# Mutating a nanobody against KdsC

The target is the bacterial 3-deoxy-D-manno-octulosonate 8-phosphate phosphatase KdsC.

Target sequence: MTSPNGINGSGMEAAGKILASARKVRLVAFDVDGVLTDGKVSYTSSGEEIKSFNVRDGHAIRLARRAGLTVAFITGRKSPMVDIRAMDLGVEHVFQGVKDKIVVLDSLLSTLGLDHSQVAYMGDDLVDLPVLLKVGLGCAVADAPLEVRDRAAIVFDSPGGCGAARDLIVFILKAQNMWDSILKRYL

Starting nanobody, numbered sequentially along the chain: QVQLQESGGGLVQAGGSLRLSCAASGTIHDSLLIGWYRQAPGKERELVAGIIFGLATLYADSVKGRFTISRDNAKNTVYLQMNSLKPEDTAVYYCAVTNFSDGSATDTPAYWGQGTQVTVSS

Backbone model:
Amino acid sequence: MTSPNGINGSGMEAAGKILASARKVRLVAFDVDGVLTDGKVSYTSSGEEIKSFNVRDGHAIRLARRAGLTVAFITGRKSPMVDIRAMDLGVEHVFQGVKDKIVVLDSLLSTLGLDHSQVAYMGDDLVDLPVLLKVGLGCAVADAPLEVRDRAAIVFDSPGGCGAARDLIVFILKAQNMWDSILKRYL
Amino acid sequence: QVQLQESGGGLVQAGGSLRLSCAASGTIHDSLLIGWYRQAPGKERELVAGIIFGLATLYADSVKGRFTISRDNAKNTVYLQMNSLKPEDTAVYYCAVTNFSDGSATDTPAYWGQGTQVTVSS
């Protein structure tokens, strides 16, 4: 624990644990509202709901899938825009209208032959806490409530709908030593 | 190599605020942890707040909700905003950069600043 140079190892152990968890990740699961979107609810004057997604998050999801990671969306709301977005990005695992996210996640893990240590989950609100606290890498967006941020294993710098999903994916790819190779394809 | 220079320390009353700055001369982005550490009298240095890969932040439990780490990439500077200061926050605060080779808990900071004293009076 104690270094001869007077450095307490506890902070370094926490960062190392987060990186080790990220290295084990095979499934990246996202809440939708407040994570893939900015959390606003928008309507037309005729009452039709609009959702806006971030293109950089979308490109990151494609990179994650190309790198061999499985991606899932798990949301308590039902929305045809989420199905459209998932199809556009090639996301195979989309669960909407979910009352208990941990039950759905457990079912998905059984199907994939994975355990909780192999999951990164990004959430933005109190309903995400049961999942955040159980998975190997429980993540919060920058603008999540304090109660969520304090209990997440890691908080990313970007807010929901504004790059948070990209931040998580890039973090995992860097931790797994895949990011430099991915970047080289574009240099 | 990287040189780090802290500033912003001083004397402040309990409940007050200070902002620490860490100016870096060299690359500190992406593959590094850059963090603020503190050493109280008679205690070992402890991580207070850190930025990993330039993407995510960590905080010690004792400072969550009160301290905020941030960075200005244009100035190559990392900040620690300290609010609601308590006498227990009295320490020398250091900026440091860690290279992660494999994420091992044995990784230690490669570069340290000189430190800046923060004193919180009751």
């Amino acid at each position: 624990m104690t270094s001869p140079n007077g450095i307490n190892g506890s902070g370094m152990e926490a960062a190392g644990k987060i990186l080790a968890s990220a290295r084990k990740v095979r499934l990246v699961a996202f809440d939708v509202d407040g994570v893939l979107t900015d959390g606003k609810v928008s309507y037309t004057s005729s009452g039709e709901e609009i959702k806006s997604f971030n293109v950089r998050d979308g490109h990151a999801i494609r990179l994650a899938r190309r790198a061999g990671l499985t991606v899932a969306f798990i949301t308590g709301r039902k929305s045809p825009m989420v199905d459209i977005r998932a199809m556009d990005l090639g996301v195979e695992h989309v669960f909407q209208g979910v009352k208990d996210k941990i039950v759905v996640l457990d079912s998905l893990l059984s199907t994939l032959g994975l355990d909780h240590s192999q999951v990164a989950y990004m959430g933005d609100d109190l309903v995400d806490l049961p999942v955040l606290l159980k998975v190997g890498l429980g993540c919060a967006v920058a603008d999540a409530p304090l109660e969520v941020r304090d209990r997440a294993a890691i908080v990313f710098d970007s807010p929901g709908g504004c790059g948070a999903a990209r931040d998580l994916i890039v973090f995992i790819l860097k931790a797994q030593n895949m990011w430099d190779s991915i970047l080289k394809r574009y240099l | 190599q990287v040189q780090l220079q802290e500033s912003g320390g001083g004397l402040v009353q309990a409940g007050g605020s200070l902002r620490l700055s860490c100016a870096a001369s060299g690359t500190i982005h992406d593959s590094l942890l850059i963090g603020w550490y503190r050493q109280a009298p008679g205690k070992e240095r402890e991580l207070v707040a850190g930025i990993i890969f330039g993407l995510a932040t960590l905080y010690a439990d004792s400072v969550k909700g009160r301290f905020t780490i941030s960075r200005d990439n244009a100035k190559n500077t990392v900040y620690l905003q300290m609010n609601s200061l308590k006498p227990e926050d009295t320490a020398v605060y250091y900026c440091a950069v860690t290279n992660f080779s494999d994420g091992s808990a044995t990784d230690t900071p490669a570069y340290w600043g000189q430190g800046t004293q923060v004193t919180v009076s009751s």

All structures and binding changes here are computational predictions, not experimental observations.

## Trial 1: L55R+T98L+D102E

Carrying L55R+T98L+D102E, the binder is predicted to fall far short of its parent, the best design so far. In that parent, L55 in CDR2 nestles against target F156, D167, V170 and F171, and hydrogen-bonds backbone to backbone with target D157. In CDR3, T98 touches target M12 and D102 has no stable partner.

The variant cannot be placed reliably on the target. A charged arginine may suit the largely greasy site around L55 poorly, but the three mutations cannot be separated.

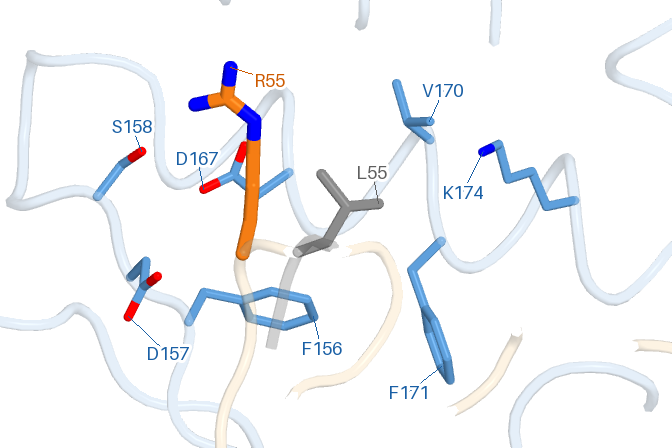
L55R near target F156, D167, V170 and F171, with the old side chain in gray, the new one in orange and target residues in blue. Throughout, dashed lines are the polar contacts of just the one model drawn; only those that persist from model to model count as bonds in the text.

## Trial 2: L58V

The L58V variant, modelled with the target, seems no different as a binder. L58 in CDR2 rests against A15 and I18 on a target helix, whereas the shorter valine only grazes I18. Framework K64 also stops leaning on target D150. These contacts appear dispensable here, and the parent stays.

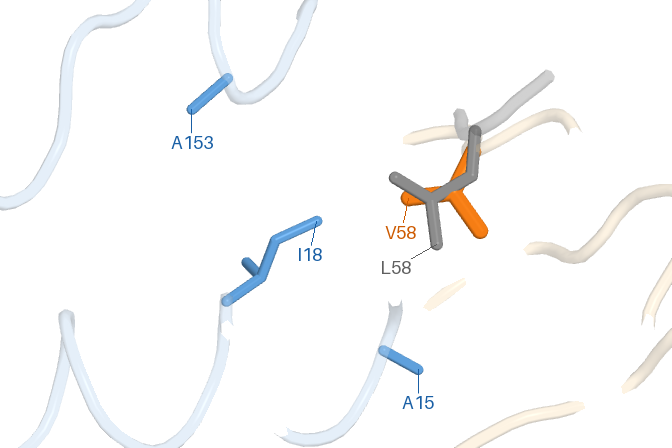
L58V beside target A15 and I18.

## Trial 3: D30N+L33R+G103E

The predicted effect of D30N+L33R+G103E is weaker binding. In CDR1, D30 has no steady partner and N30 only brushes target K174. L33 skims target M12 and A15, while R33 lies against A15 and hydrogen-bonds to the M12 backbone. CDR3 position 103 makes no lasting contact either way.

Meanwhile, framework R45 loses its backbone hydrogen bond with target N8, and K64 eases off target D150. Placing a charge by a nonpolar surface may cost more than the new bond returns, though no mutation is isolated.

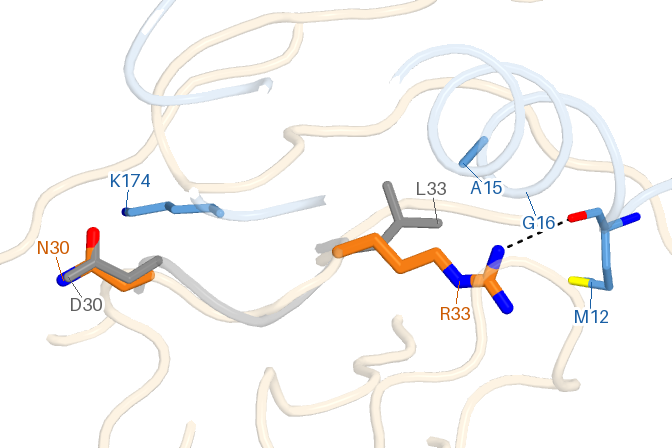
L33R and D30N with target M12, A15, G16 and K174.

## Trial 4: S104R

Against the target, the S104R form is predicted to perform on a par with the parent. S104 in CDR3 has no regular contact. Arginine just reaches target N177, and neighbouring G103 gains a backbone hydrogen bond to that residue. Binder R45 and K64 lose the same contacts as in trial 3. Gains and losses may cancel, and the mutation is not kept.

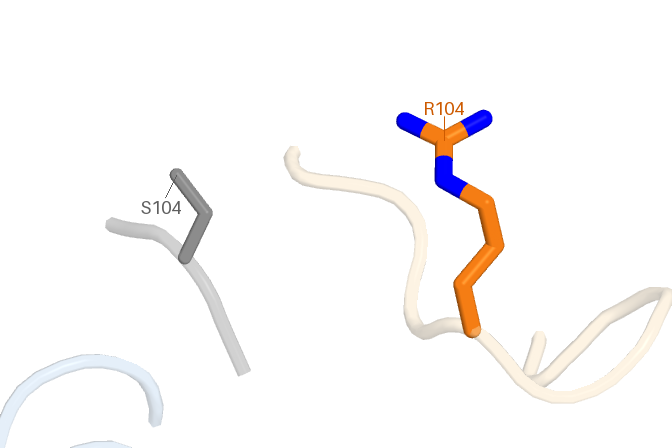
S104R, with the old binder overlaid on the new pose and no target residue near enough to draw.

## Trial 5: L33P

With L33P, the binder is expected to underperform the parent. The light contact of L33 with target M12 and A15 disappears, the pose shifts, and binder K64 lets go of target D150. Since leucine offers so little direct contact, the cost may be structural: proline restricts the backbone and could distort the end of CDR1.

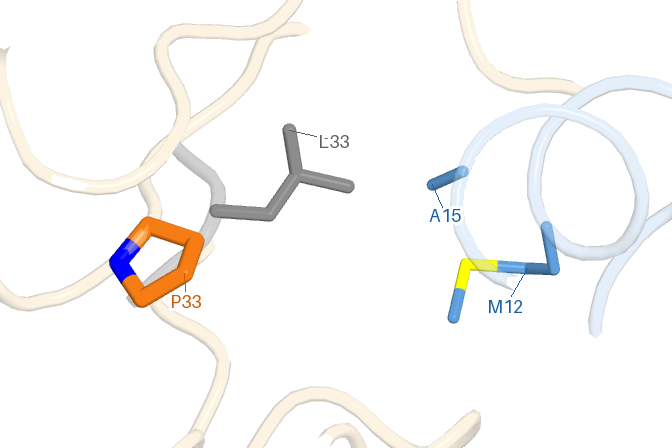
L33P near target M12 and A15.

## Trial 6: S101E+S104R+D107L

Modelled in complex, the S101E+S104R+D107L variant seems a stronger binder. Among these CDR3 positions, 101 stays clear of the target, and R104 now lies against target R23 despite their like charges. D107 only grazes target M12, but L107 settles onto M12, A15 and L19.

The pose shifts. Binder L47 and L58 gain contact with target M12 and G11 respectively, and F53 forms a backbone hydrogen bond to target K174. Binder R45, T57 and K64 give up interactions with target I7, V155 and D150.

Replacing a charge with leucine on a hydrophobic helix face is the most plausible explanation, especially as S104R alone was neutral, but D107L is not tested by itself. All three mutations enter the new parent.

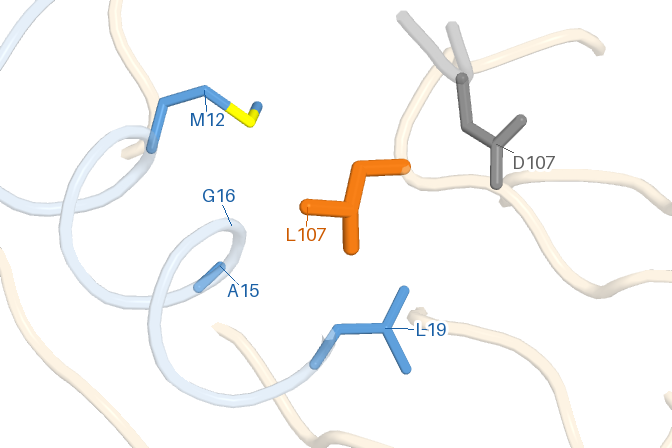
D107L against target M12, A15 and L19, with the old binder overlaid on the new pose.

## Trial 7: L55G

The computed effect of L55G is that binding gets weaker. Glycine has no side chain to cover target F156, D167, V170 and F171, and only skims V155 and D157. Binder F53 trades target L19, A175 and its hydrogen bond to K174 for V170, while L32 and I52 pick up target F171 and I18. This rearrangement apparently cannot make up for the missing leucine.

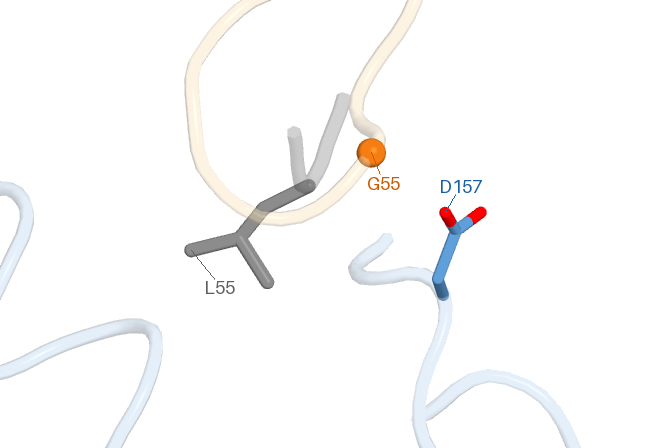
L55G beside target D157, with the old binder overlaid on the new pose.

## Trial 8: L55F

Against the target, the L55F form is predicted to do far worse than the parent. The ring lies against target I154, F156 and D157, abandoning leucine's contacts with D167, V170 and F171. The pose shifts, and backbone hydrogen bonds from binder F53 to target K174 and binder D61 to target S10 are lost. Hydrophobicity alone seems insufficient at this site.

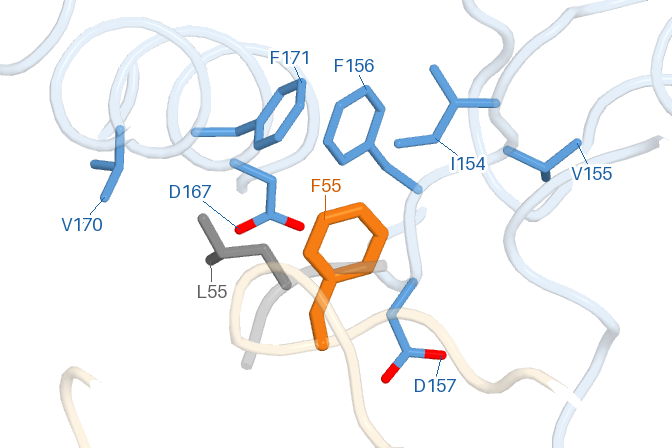
L55F among target I154, F156, D157, V170 and F171.

## Trial 9: L55P

Carrying L55P, the binder is predicted to trail the parent badly, and no trustworthy pose emerges. Proline cannot match leucine's reach toward target V170 and F171. It also lacks a backbone NH and may bend CDR2 away from target D157.

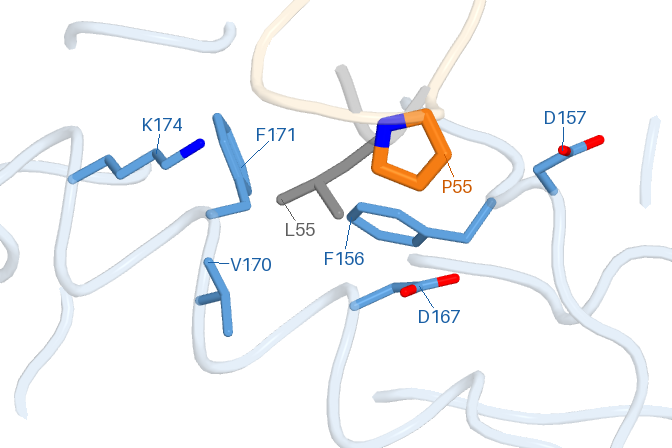
L55P near target F156, D157, V170 and F171.

## Trial 10: D30W+L33E+R104W

The modelled D30W+L33E+R104W variant looks a much weaker binder. W30 loses the backbone hydrogen bond that D30 makes to target K174 in this parent, and E33 loses leucine's faint touch on target A15. W104 leaves target R23 to lie across K174, A175 and N177.

The pose shifts, parting binder L58 from target G11, D61 from target S10 and A105 from target R23. The new aromatic contacts evidently do not offset the disruption, whichever mutation causes it.

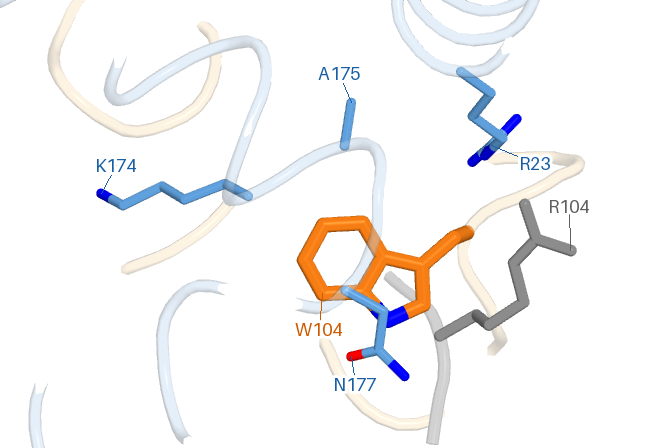
R104W with target R23, K174, A175 and N177.

## Trial 11: A105S

The predicted effect of A105S is stronger binding. A105 in CDR3 has a backbone hydrogen bond to target R23, while serine makes no steady contact at all. However, binder R104 also withdraws from R23, and L32 in CDR1 comes to rest on target L19.

The benefit is therefore probably indirect: a small loop adjustment may separate the repelling arginines and improve hydrophobic contact. A105S joins the parent.

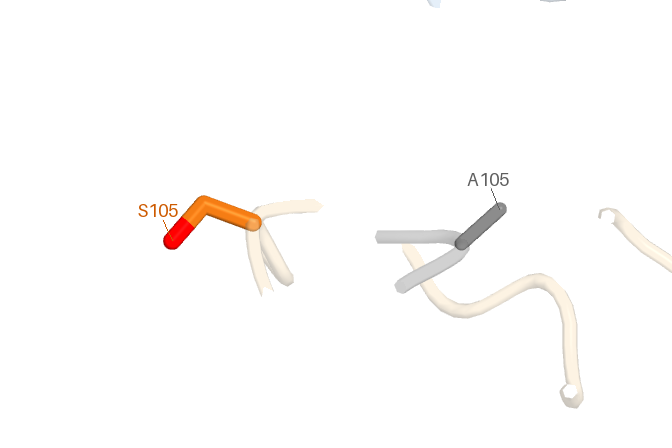
A105S, with the old binder overlaid on the new pose and no target residue close enough to appear.

## Trial 12: F53E

Against the target, the F53E form is expected to perform far below the parent. F53 in CDR2 bridges two target helices, touching L19 on one and F171, K174 and A175 on the other. With glutamate, no reliable complex is found. Although K174 offers an opposite charge, the site seems to need a large nonpolar group.

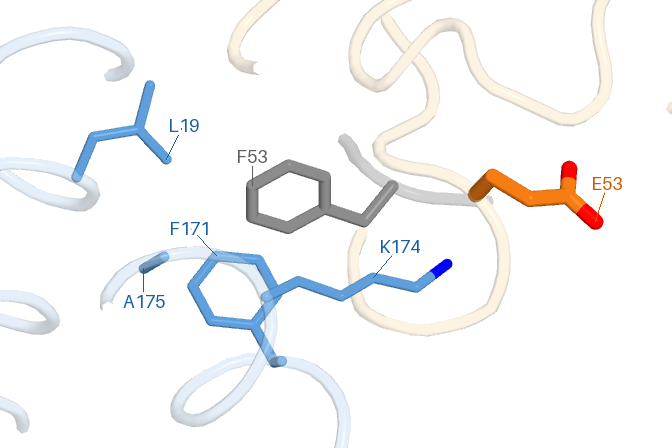
F53E by target L19, F171, K174 and A175, with the variant overlaid on the earlier design's pose.

## Trial 13: L55N

With L55N, the binder is predicted to underperform the parent by a wide margin. Asparagine is near leucine in size but polar. It leaves target F156, D167, V170 and F171 and merely brushes D157, while binder D61 loses its hydrogen bond to target S10. Size alone seems insufficient too.

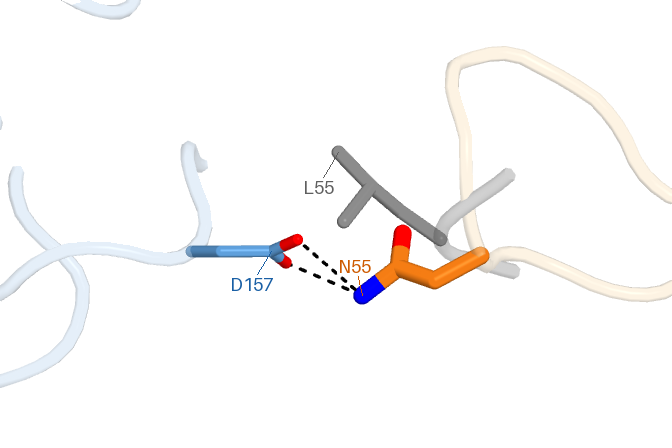
L55N beside target D157, with the old binder overlaid on the new pose.

## Trial 14: L55F

Modelled on the parent that now includes A105S, the L55F variant again seems a far weaker binder. This time phenylalanine keeps leucine's contacts with target F156, D167, V170 and F171, along with the backbone bond to D157. The contacts do not explain the drop, though the larger, flat ring may fit less comfortably.

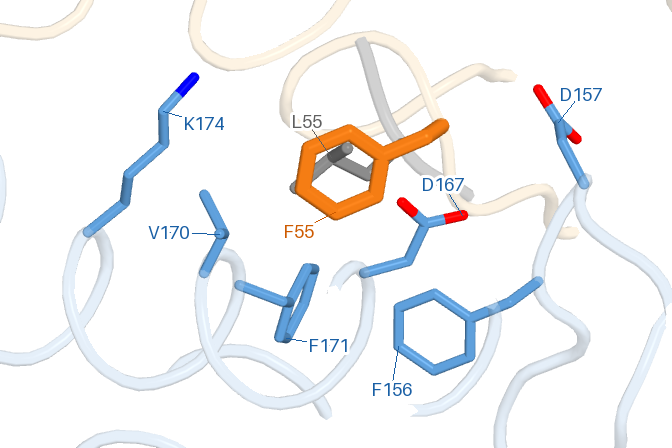
L55F among target F156, D157, D167, V170 and F171.

## Trial 15: F53S

The computed effect of F53S is much weaker binding. Serine still touches target F171 but cannot reach L19, K174 or A175. As this replacement adds no charge, it suggests that losing the ring's broad nonpolar surface is costly in itself, which also fits F53E.

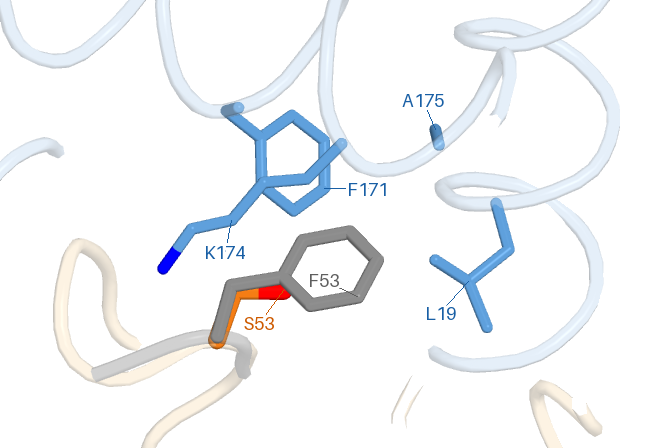
F53S with target L19, F171, K174 and A175.

## Trial 16: I52T+G54D+L107I

Against the target, the I52T+G54D+L107I form is predicted to fare far worse than the parent. Beforehand, binder I52 contacts target F171, G54 skims target D157, and L107 covers target M12 and A15. The variant has no dependable pose.

Threonine adds polarity to a greasy contact, aspartate could repel D157, and isoleucine branches differently from leucine. Any of these might contribute.

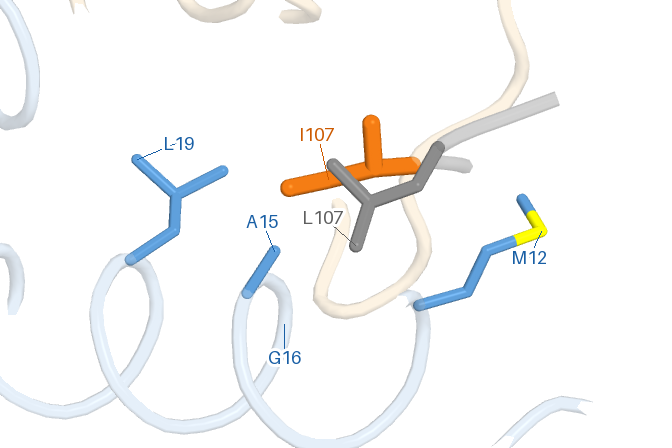
L107I near target M12, A15 and L19.

## Trial 17: L58V

Carrying L58V, the binder is predicted to outperform the current parent. L58 touches target G11 and A15, and valine keeps only A15. Binder I52 gains target A15 and L19, and F100 in CDR3 meets target N177. In exchange, L55 loses its backbone bond with target D157 and A56 leaves target F156.

The smaller side chain may let CDR2 settle closer to the helix. The same mutation was neutral in trial 2, so its value seems to depend on the intervening CDR3 changes. It is carried forward.

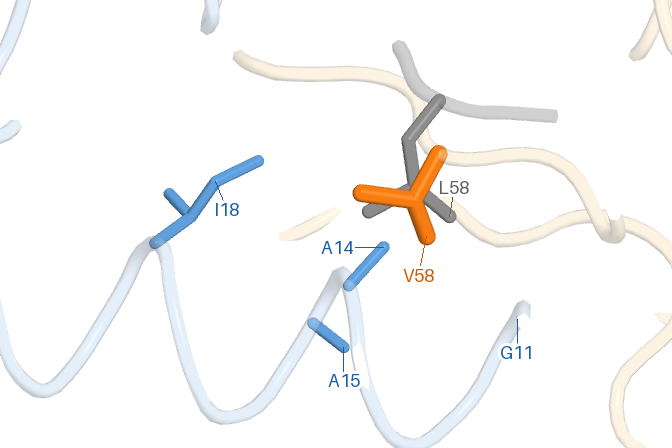
L58V facing target G11, A14, A15 and I18.

## Trial 18: L32I+V58T+R104H

In the modelled complex, the L32I+V58T+R104H variant appears a much weaker binder. I32 only grazes target L19, where leucine sits firmly. T58 swaps valine's solid contact with target A15 for glancing ones with G11, A14, A15 and I18. H104 brushes target N177, whereas R104 has no steady partner.

Binder A56 regains target F156, but F100 loses target N177. Looser hydrophobic contact is a plausible cause, though no single mutation can be blamed. The parent stays.

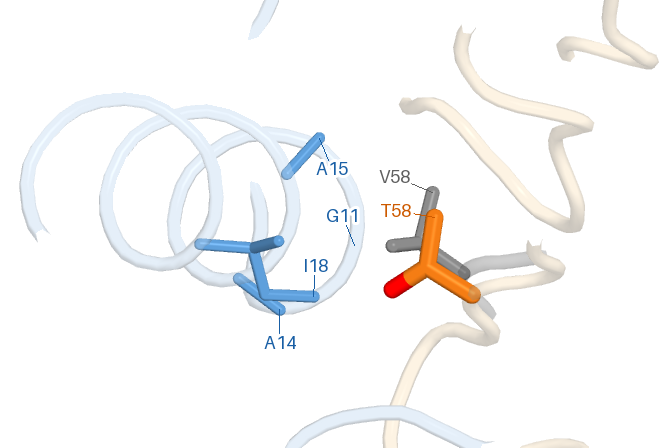
V58T facing target G11, A14, A15 and I18.

## The final design

The best design comes from trial 17 and carries L58V+S101E+S104R+A105S+D107L. It is predicted to bind far better than the starting nanobody, with a confidently modelled interface.

Final sequence: QVQLQESGGGLVQAGGSLRLSCAASGTIHDSLLIGWYRQAPGKERELVAGIIFGLATVYADSVKGRFTISRDNAKNTVYLQMNSLKPEDTAVYYCAVTNFEDGRSTLTPAYWGQGTQVTVSS

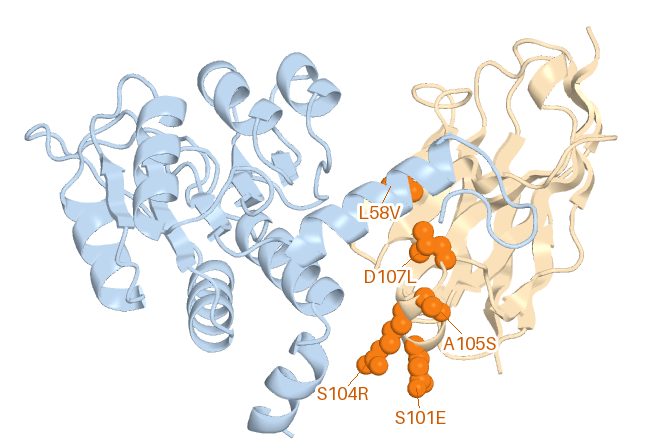
The final complex, with the target in pale blue, the binder in pale orange and side chains that differ from the start as orange spheres.

## What KdsC wants from a binder

The predictions favor hydrophobic coverage of the target's M12, A15 and L19 helix face and the adjoining patch around F156, V170 and F171. CDR2 supplies the clearest anchors: a large nonpolar ring at 53 to span the helices, and leucine at 55, where every replacement tried does worse.

Around these, the modelled interface favors aliphatic side chains at binder positions 32, 52 and 107, although none is tested alone. A compact valine suits 58 once CDR3 has changed, and serine at 105 seems to help indirectly. Framework Y37, E44, R45, L47, D61 and W112, with T108 in CDR3, hold the target's N-terminal stretch from N5 to M12.

The predictions argue against polar or charged replacements at 53 and 55, glycine or phenylalanine at 55, and proline at 33 or 55. Keeping positive charge away from target R23 may also help. Hydrogen bonds seem more negotiable than hydrophobic fit, since each predicted improvement gives up some hydrogen bonding while gaining nonpolar contact.